User: The target is a HIRAN domain-containing protein from Curtobacterium.

Target sequence: MHDQALWFEEETTGQLVNVANGKLRSLGLWTGQLRGTEYLALIIKHADLSPGAALSLVREPDNEADPYAVCVHADAGPVGYVNKRMARPLAKELDAGVSLRAVSLGGRRWMAADPDVVAWLLGRRT

Starting minibinder: MLTIREKIRKVKKRLMKKYGLKKNVILLLIKDKDGEIRGIIINKKKYSKEFVKELYEEVDKLLQ

Here is the predicted structure of the unmutated complex.
């Protein structure tokens, strides 16, 4: 899948909002860059991190550095971490059982949202 | 002929009336690079599951 810059338009006003805007988190859209990648270089080299590639958000409550750590996994294994600022509120959502689907945006960029929203972002199912 | 945006607005207004919602429901339209609407985003925590489910179903039909 080719991932382009996606645009969010507020329906009433027509104002455009870039998907990278952190304010979208209140609407359940999470995005960022992978952190802690320096020790994962071999896994990253072999992982599919192309735009739209499936990712998993994996809670690490026993992580000694941060009990709110959220690890990001690709098909090949762990490829990085959610940044610390975002990890705590995201961990709470995941621990509460909120269903999120994560995908790569290419490079080290990732996003996650409601599975229906992600399905629309990736294209309509017939 | 109504645009997809106008059709989504009509669905939203109809469902707001059905569920007794008096304040505007804020939606974001997901658009691709060609301007085509791919879907919507709503704050699901502010609204009933039934309203959101019907809204998503109606929008999905419009986008097929």
């Amino acid at each position: 899948m080719h991932d382009q810059a996606l645009w969010f338009e507020e329906e009433t006003t027509g104002q455009l909002v870039n998907v990278a805007n952190g304010k979208l988190r209140s609407l359940g859209l999470w995005t960022g860059q992978l952190r802690g990648t320096e020790y994962l270089a071999l896994i990253i080299k072999h992982a599919d991190l192309s735009p739209g590639a499936a990712l998993s958000l994996v809670r690490e409550p026993d992580n000694e550095a941060d009990p709110y750590a959220v690890c990001v996994h690709a098909d090949a294994g762990p490829v990085g971490y959610v940044n610390k600022r975002m990890a705590r509120p995201l961990a709470k959502e995941l621990d509460a059982g909120v269903s999120l689907r994560a995908v790569s945006l290419g490079g080290r960029r990732w996003m996650a949202a409601d599975p229906d929203v992600v399905a629309w972002l990736l294209g309509r199912r017939t | 002929m109504l645009t997809i945006r106008e059709k989504i607005r009509k669905v939203k207004k109809r469902l707001m009336k059905k569920y007794g919602l008096k304040k505007n429901v804020i939606l974001l339209l997901i658009k691709d690079k060609d301007g085509e609407i791919r879907g919507i985003i709503i704050n699901k925590k502010k609204y009933s599951k039934e309203f959101v489910k019907e809204l998503y179903e109606e929008v999905d039909k419009l986008l097929q």

All structures and outcomes here are computed predictions, with binding judged by a model's interface score rather than measured.

What happens in the first round, with binder edits Arg38Asp and Lys45Phe?

Expert: Arg38 sits in the binder's second strand and Lys45 in a loop. The starting design has no reliable placement on the target, so their contacts are unknown. The variant is inferior by the score. It cannot be placed either, which leaves the cause open.

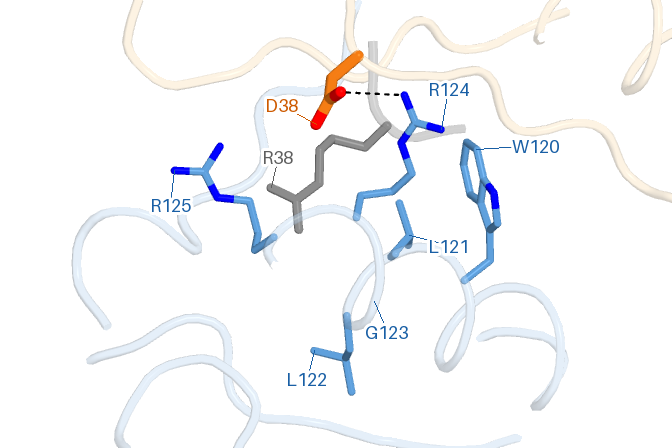
Arg38Asp near target residues Trp120 to Arg125, with the old side chain gray, the new one orange and the target blue. In every panel, a dashed line is a polar contact in that particular model; a bond that most other predictions lack is treated as absent in the text.

User: What about Leu29Met with Asn43Asp?

Expert: Binder Leu29, in the first strand, and Asn43, in a loop, have no assignable partners. The modelled interaction gets weaker, and there is no trustworthy structure to implicate either edit.

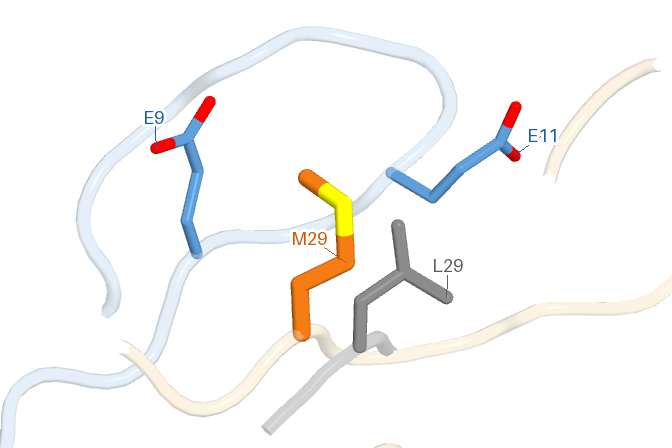
Leu29Met beside target Glu9 and Glu11.

User: And Ile41Thr?

Expert: The contacts of this second-strand isoleucine are also unknown. By the score, threonine is inferior. Docking remains too uncertain to say why, and the start stays the parent sequence.

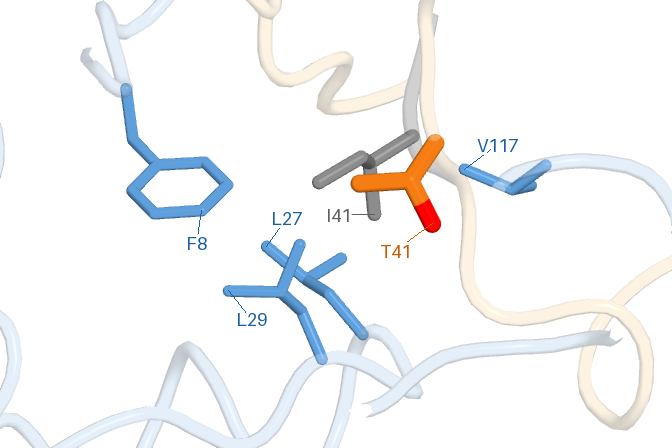
Ile41Thr with target Phe8, Leu27, Leu29 and Val117.

User: How do Ile26Glu and Leu27Ile fare together?

Expert: Both lie in the loop before the binder's first strand, with no established contacts. The pair is superior by the score and enters the parent sequence. Binder Ile27 rests against target Glu11, and their backbones form a hydrogen bond, while binder Glu26 finds no consistent partner. The loop may help align the adjoining strand, but neither edit can take sole credit.

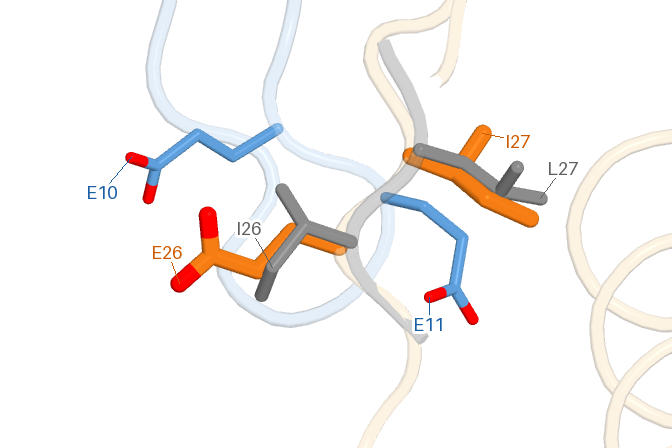
Leu27Ile and Ile26Glu beside target Glu10 and Glu11.

User: What does Arg38Trp do?

Expert: In the parent sequence, Arg38 hydrogen-bonds to the backbone of target Leu121. The modelled interaction gets much stronger, and the edit is kept. Trp38 lies against target Leu6, Pro51 and Arg125, with a backbone hydrogen bond to Arg124. Its broad ring probably covers a largely nonpolar patch better than a charged side chain does. Binder Leu28 and Ile30 also gain nonpolar contacts, though Ile41 loses some.

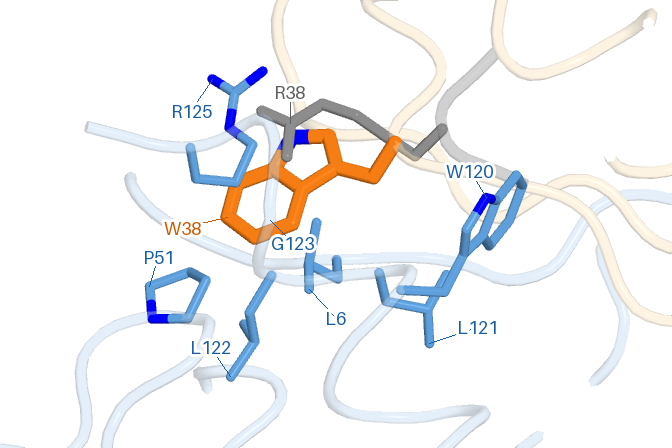
Arg38Trp among target Leu6, Pro51, Leu121 and Arg125.

User: And Lys31Glu?

Expert: Binder Lys31, in the first strand, pairs its backbone with target Trp7 and forms a salt bridge with target Glu9. Glutamate is far inferior by the score. The binder no longer docks reliably, plausibly because attraction to Glu9 becomes repulsion.

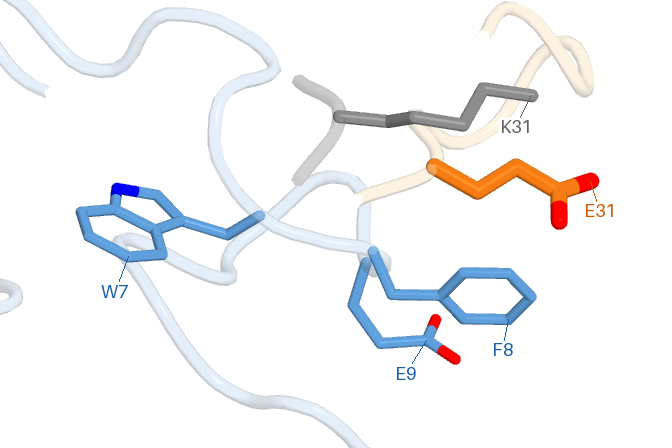
Lys31Glu beside target Trp7, Phe8 and Glu9.

User: What does Ile41Thr do in the current parent sequence?

Expert: Here Ile41 touches target Leu29. The modelled interaction gets stronger, so the edit carries forward. Thr41 contacts target Leu29 and Val117 and hydrogen-bonds to the backbone of target Leu27, while binder Trp38 gains contact with target Leu121 and Arg124. Since the same edit loses in round three, the hydroxyl's value seems to depend on the surrounding interface.

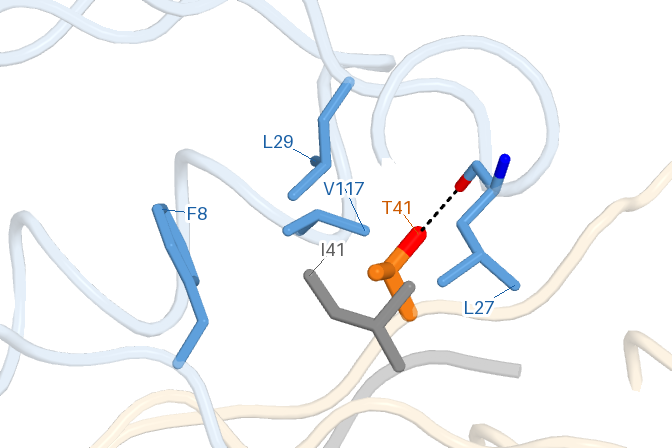
Ile41Thr among target Phe8, Leu27, Leu29 and Val117.

User: How about Asp32Glu?

Expert: This binder loop residue only grazes target Ala5, Leu6 and Trp7. Glutamate is superior by the score and joins the parent sequence. It grazes the same residues, while binder Leu28 trades contact with target Leu24 for Glu9. These contacts do not clearly explain the gain.

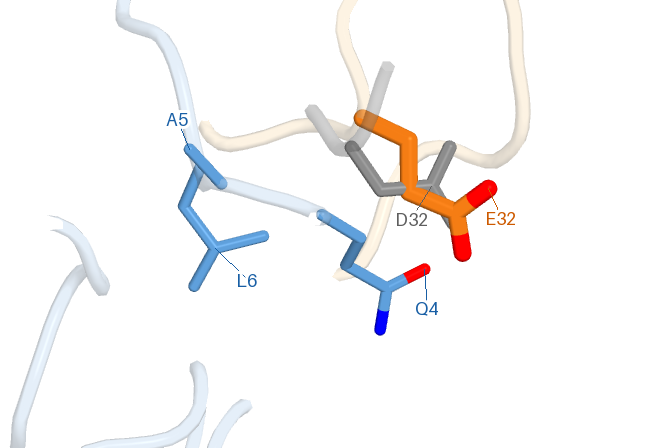
Asp32Glu near target Gln4, Ala5 and Leu6.

User: What comes of Asn24Leu?

Expert: Asn24, in a binder loop, hydrogen-bonds to target Thr12. With leucine, the modelled interaction gets weaker. Leu24 hardly reaches Thr12, and binder Glu36 loses its salt bridge to target Arg124. A greasy side chain may suit this polar spot poorly.

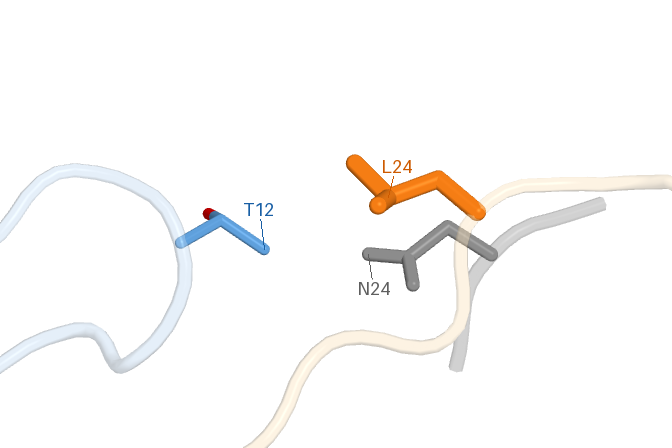
Asn24Leu beside target Thr12.

User: And Leu29Glu?

Expert: Binder Leu29 pairs its backbone with target Glu9 and lies against both Glu9 and Glu11. The variant is far inferior by the score. It has no dependable placement, probably because the two target glutamates repel the added acid.

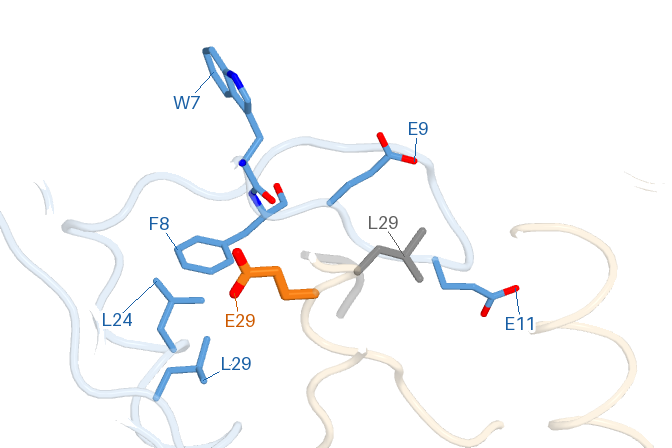
Leu29Glu laid onto the parent sequence's pose, near target Trp7, Phe8, Glu9 and Glu11.

User: What about Asn24Lys?

Expert: This again replaces the asparagine bonded to target Thr12. The score is about level, and the parent sequence stands. Lysine, like leucine, only brushes Thr12, so the hydrogen bond looks dispensable. Staying polar may matter more.

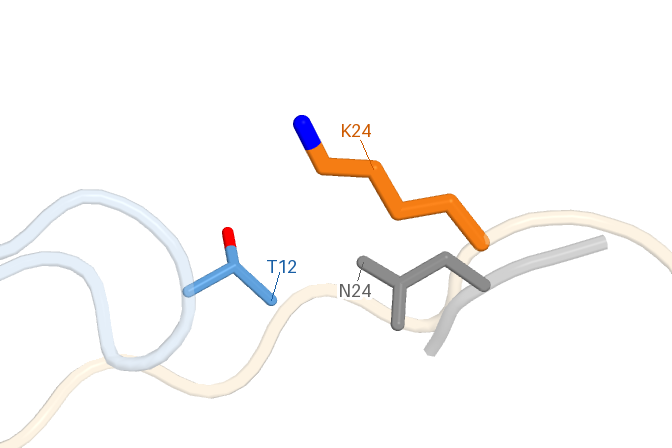
Asn24Lys beside target Thr12.

User: How does Glu36Tyr fare?

Expert: From a binder loop, Glu36 leans on target Arg124 and forms a salt bridge with it. The modelled interaction gets much weaker. Tyr36 hydrogen-bonds to that arginine's backbone instead, and the binder's first strand loses contacts as its first helix gains others. The charge pair probably helps hold the binder in position.

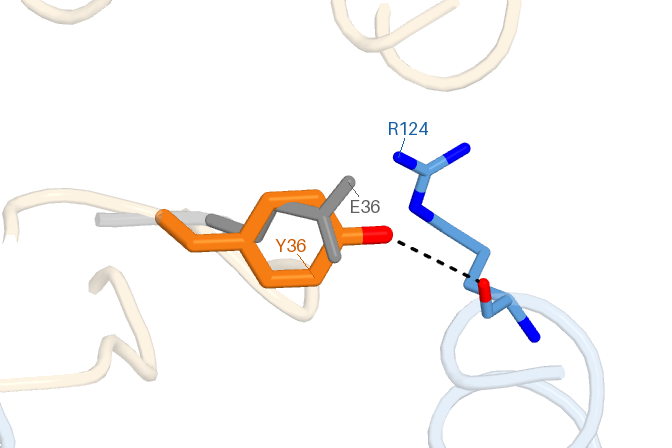
Glu36Tyr beside target Arg124.

User: And Leu29Phe?

Expert: Binder Leu29 still lies across target Glu9 and Glu11. Phenylalanine makes little difference to the score and is not adopted. It keeps the backbone bond to Glu9 and the contact with Glu11, suggesting that extra bulk is tolerated here where negative charge is not.

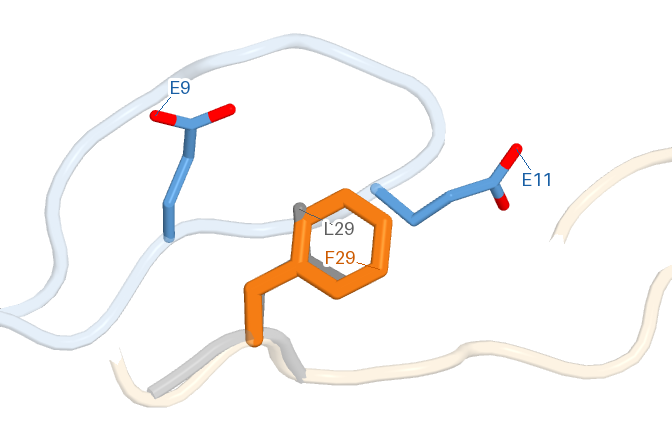
Leu29Phe beside target Glu9 and Glu11.

User: What happens with Trp38Lys?

Expert: Binder Trp38 nestles among target Leu6, Pro51, Leu121, Arg124 and Arg125. By the score, lysine is far inferior. It merely skims target Trp120 and Leu121, and binder Glu36 loses its salt bridge. A slim, positive side chain presumably cannot replace the ring's surface, especially beside arginines.

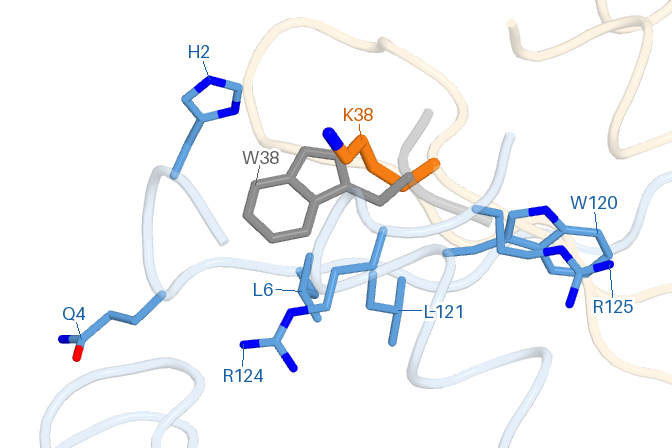
Trp38Lys among target Leu6, Trp120, Leu121, Arg124 and Arg125.

User: And Trp38Lys together with Thr41Val?

Expert: Trp38 covers that same patch, while Thr41 touches target Leu29 and bonds to the backbone of target Leu27. The modelled interaction gets much weaker. Val41 contacts target Leu27, Leu29 and Val117 without the hydrogen bond, and Lys38 makes only glancing contact. Trp38Lys alone causes a large drop, so valine's own effect is unclear.

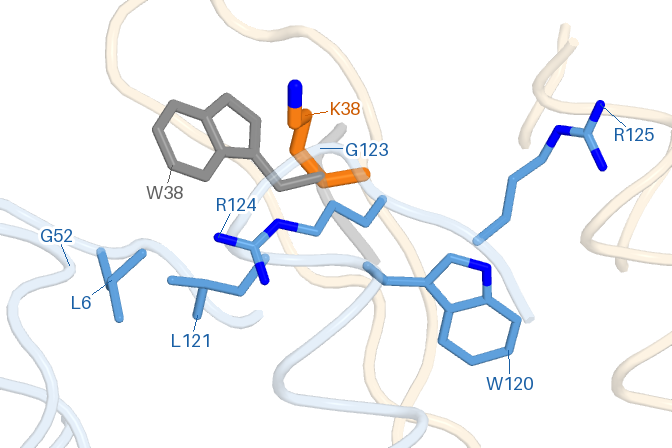
Trp38Lys in the double variant, near target Leu6, Trp120, Leu121 and Gly123.

User: What does Lys31Tyr do?

Expert: Binder Lys31 has its backbone bond to target Trp7 and its salt bridge to Glu9. Tyrosine proves far inferior by the score. It keeps the backbone bond and touches target Trp7, Glu9 and Leu16, but the salt bridge goes, as do some contacts of binder Trp38 and Thr41. Taken with Lys31Glu, this points to a need for positive charge.

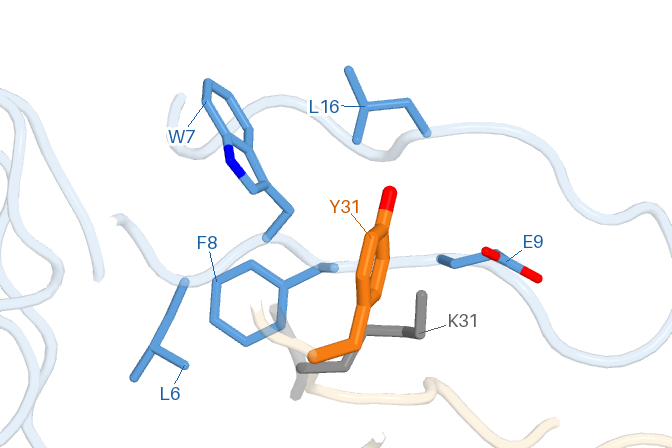
Lys31Tyr near target Trp7, Glu9 and Leu16.

User: How about Asp60Asn?

Expert: Asp60, in the binder's second helix, touches and hydrogen-bonds to target Trp120. The modelled interaction is essentially unchanged, so Asp60 stays. Asparagine makes the same contacts, implying that they do not require a charge.

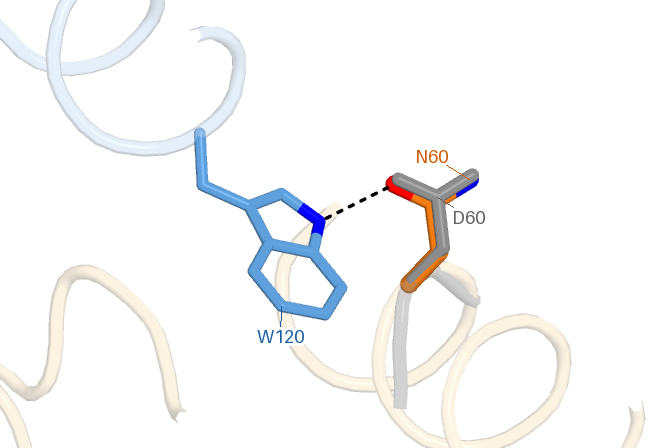
Asp60Asn beside target Trp120.

User: And Arg5Leu?

Expert: Arg5, in the binder's first helix, forms a salt bridge with target Glu9 and bonds to the backbone of target Glu11. The score holds roughly steady, and the parent sequence is retained. Leu5 scarcely meets Glu11. Other positive binder residues facing these acids may make Arg5 redundant.

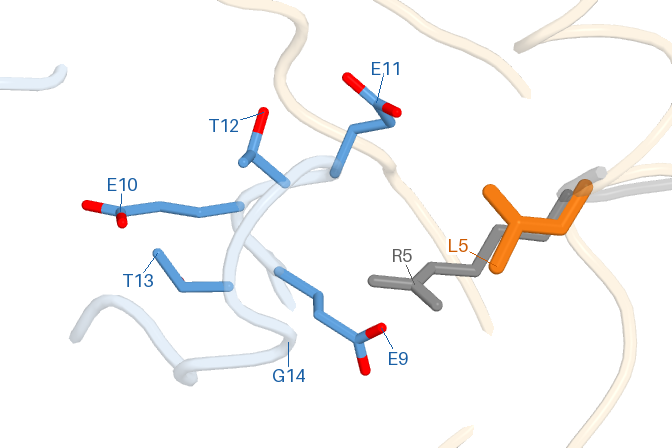
Arg5Leu near target residues Glu9 to Gly14.

User: Which design is best overall?

Expert: The one carrying Ile26Glu, Leu27Ile, Asp32Glu, Arg38Trp and Ile41Thr. It is far superior to the start by the score, and its interface is confidently predicted.

Final sequence: MLTIREKIRKVKKRLMKKYGLKKNVEILLIKEKDGEIWGITINKKKYSKEFVKELYEEVDKLLQ

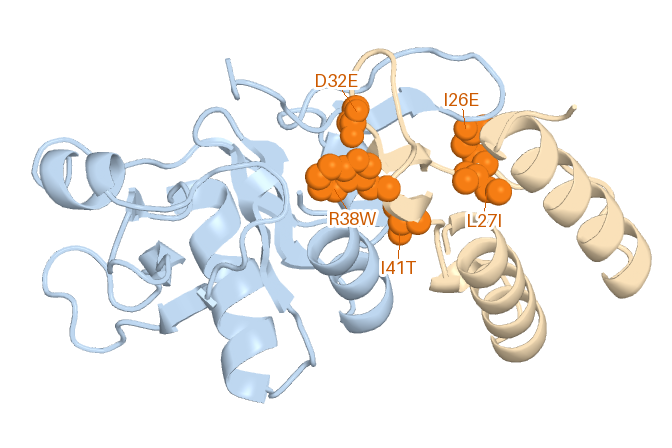
The whole final complex, with the target pale blue, the binder pale orange and side chains that differ from the start as orange spheres.

User: What does this target want from a binder?

Expert: The predictions favor backbone pairing of binder positions 27, 29 and 31 with target Glu11, Glu9 and Trp7. Positive side chains suit this acidic stretch, notably binder Lys31, with Arg9 and Lys12 reaching target Glu11. Binder position 29 accepts leucine or phenylalanine, and nonpolar Leu28 and Ile30 sit against target Phe8.

They also favor a large aromatic at binder position 38, an acid at 36 facing target Arg124 and, in this setting, threonine at 41. Binder Ile40, Tyr56, Val59 and Leu63 surround target Trp120, though no round tests them. Polar residues appear to suit binder positions 24 and 60.

The changes to avoid, given their large predicted costs, are an acid at binder position 29, loss of the positive charge at 31 or the negative charge at 36, and lysine in place of the tryptophan at 38.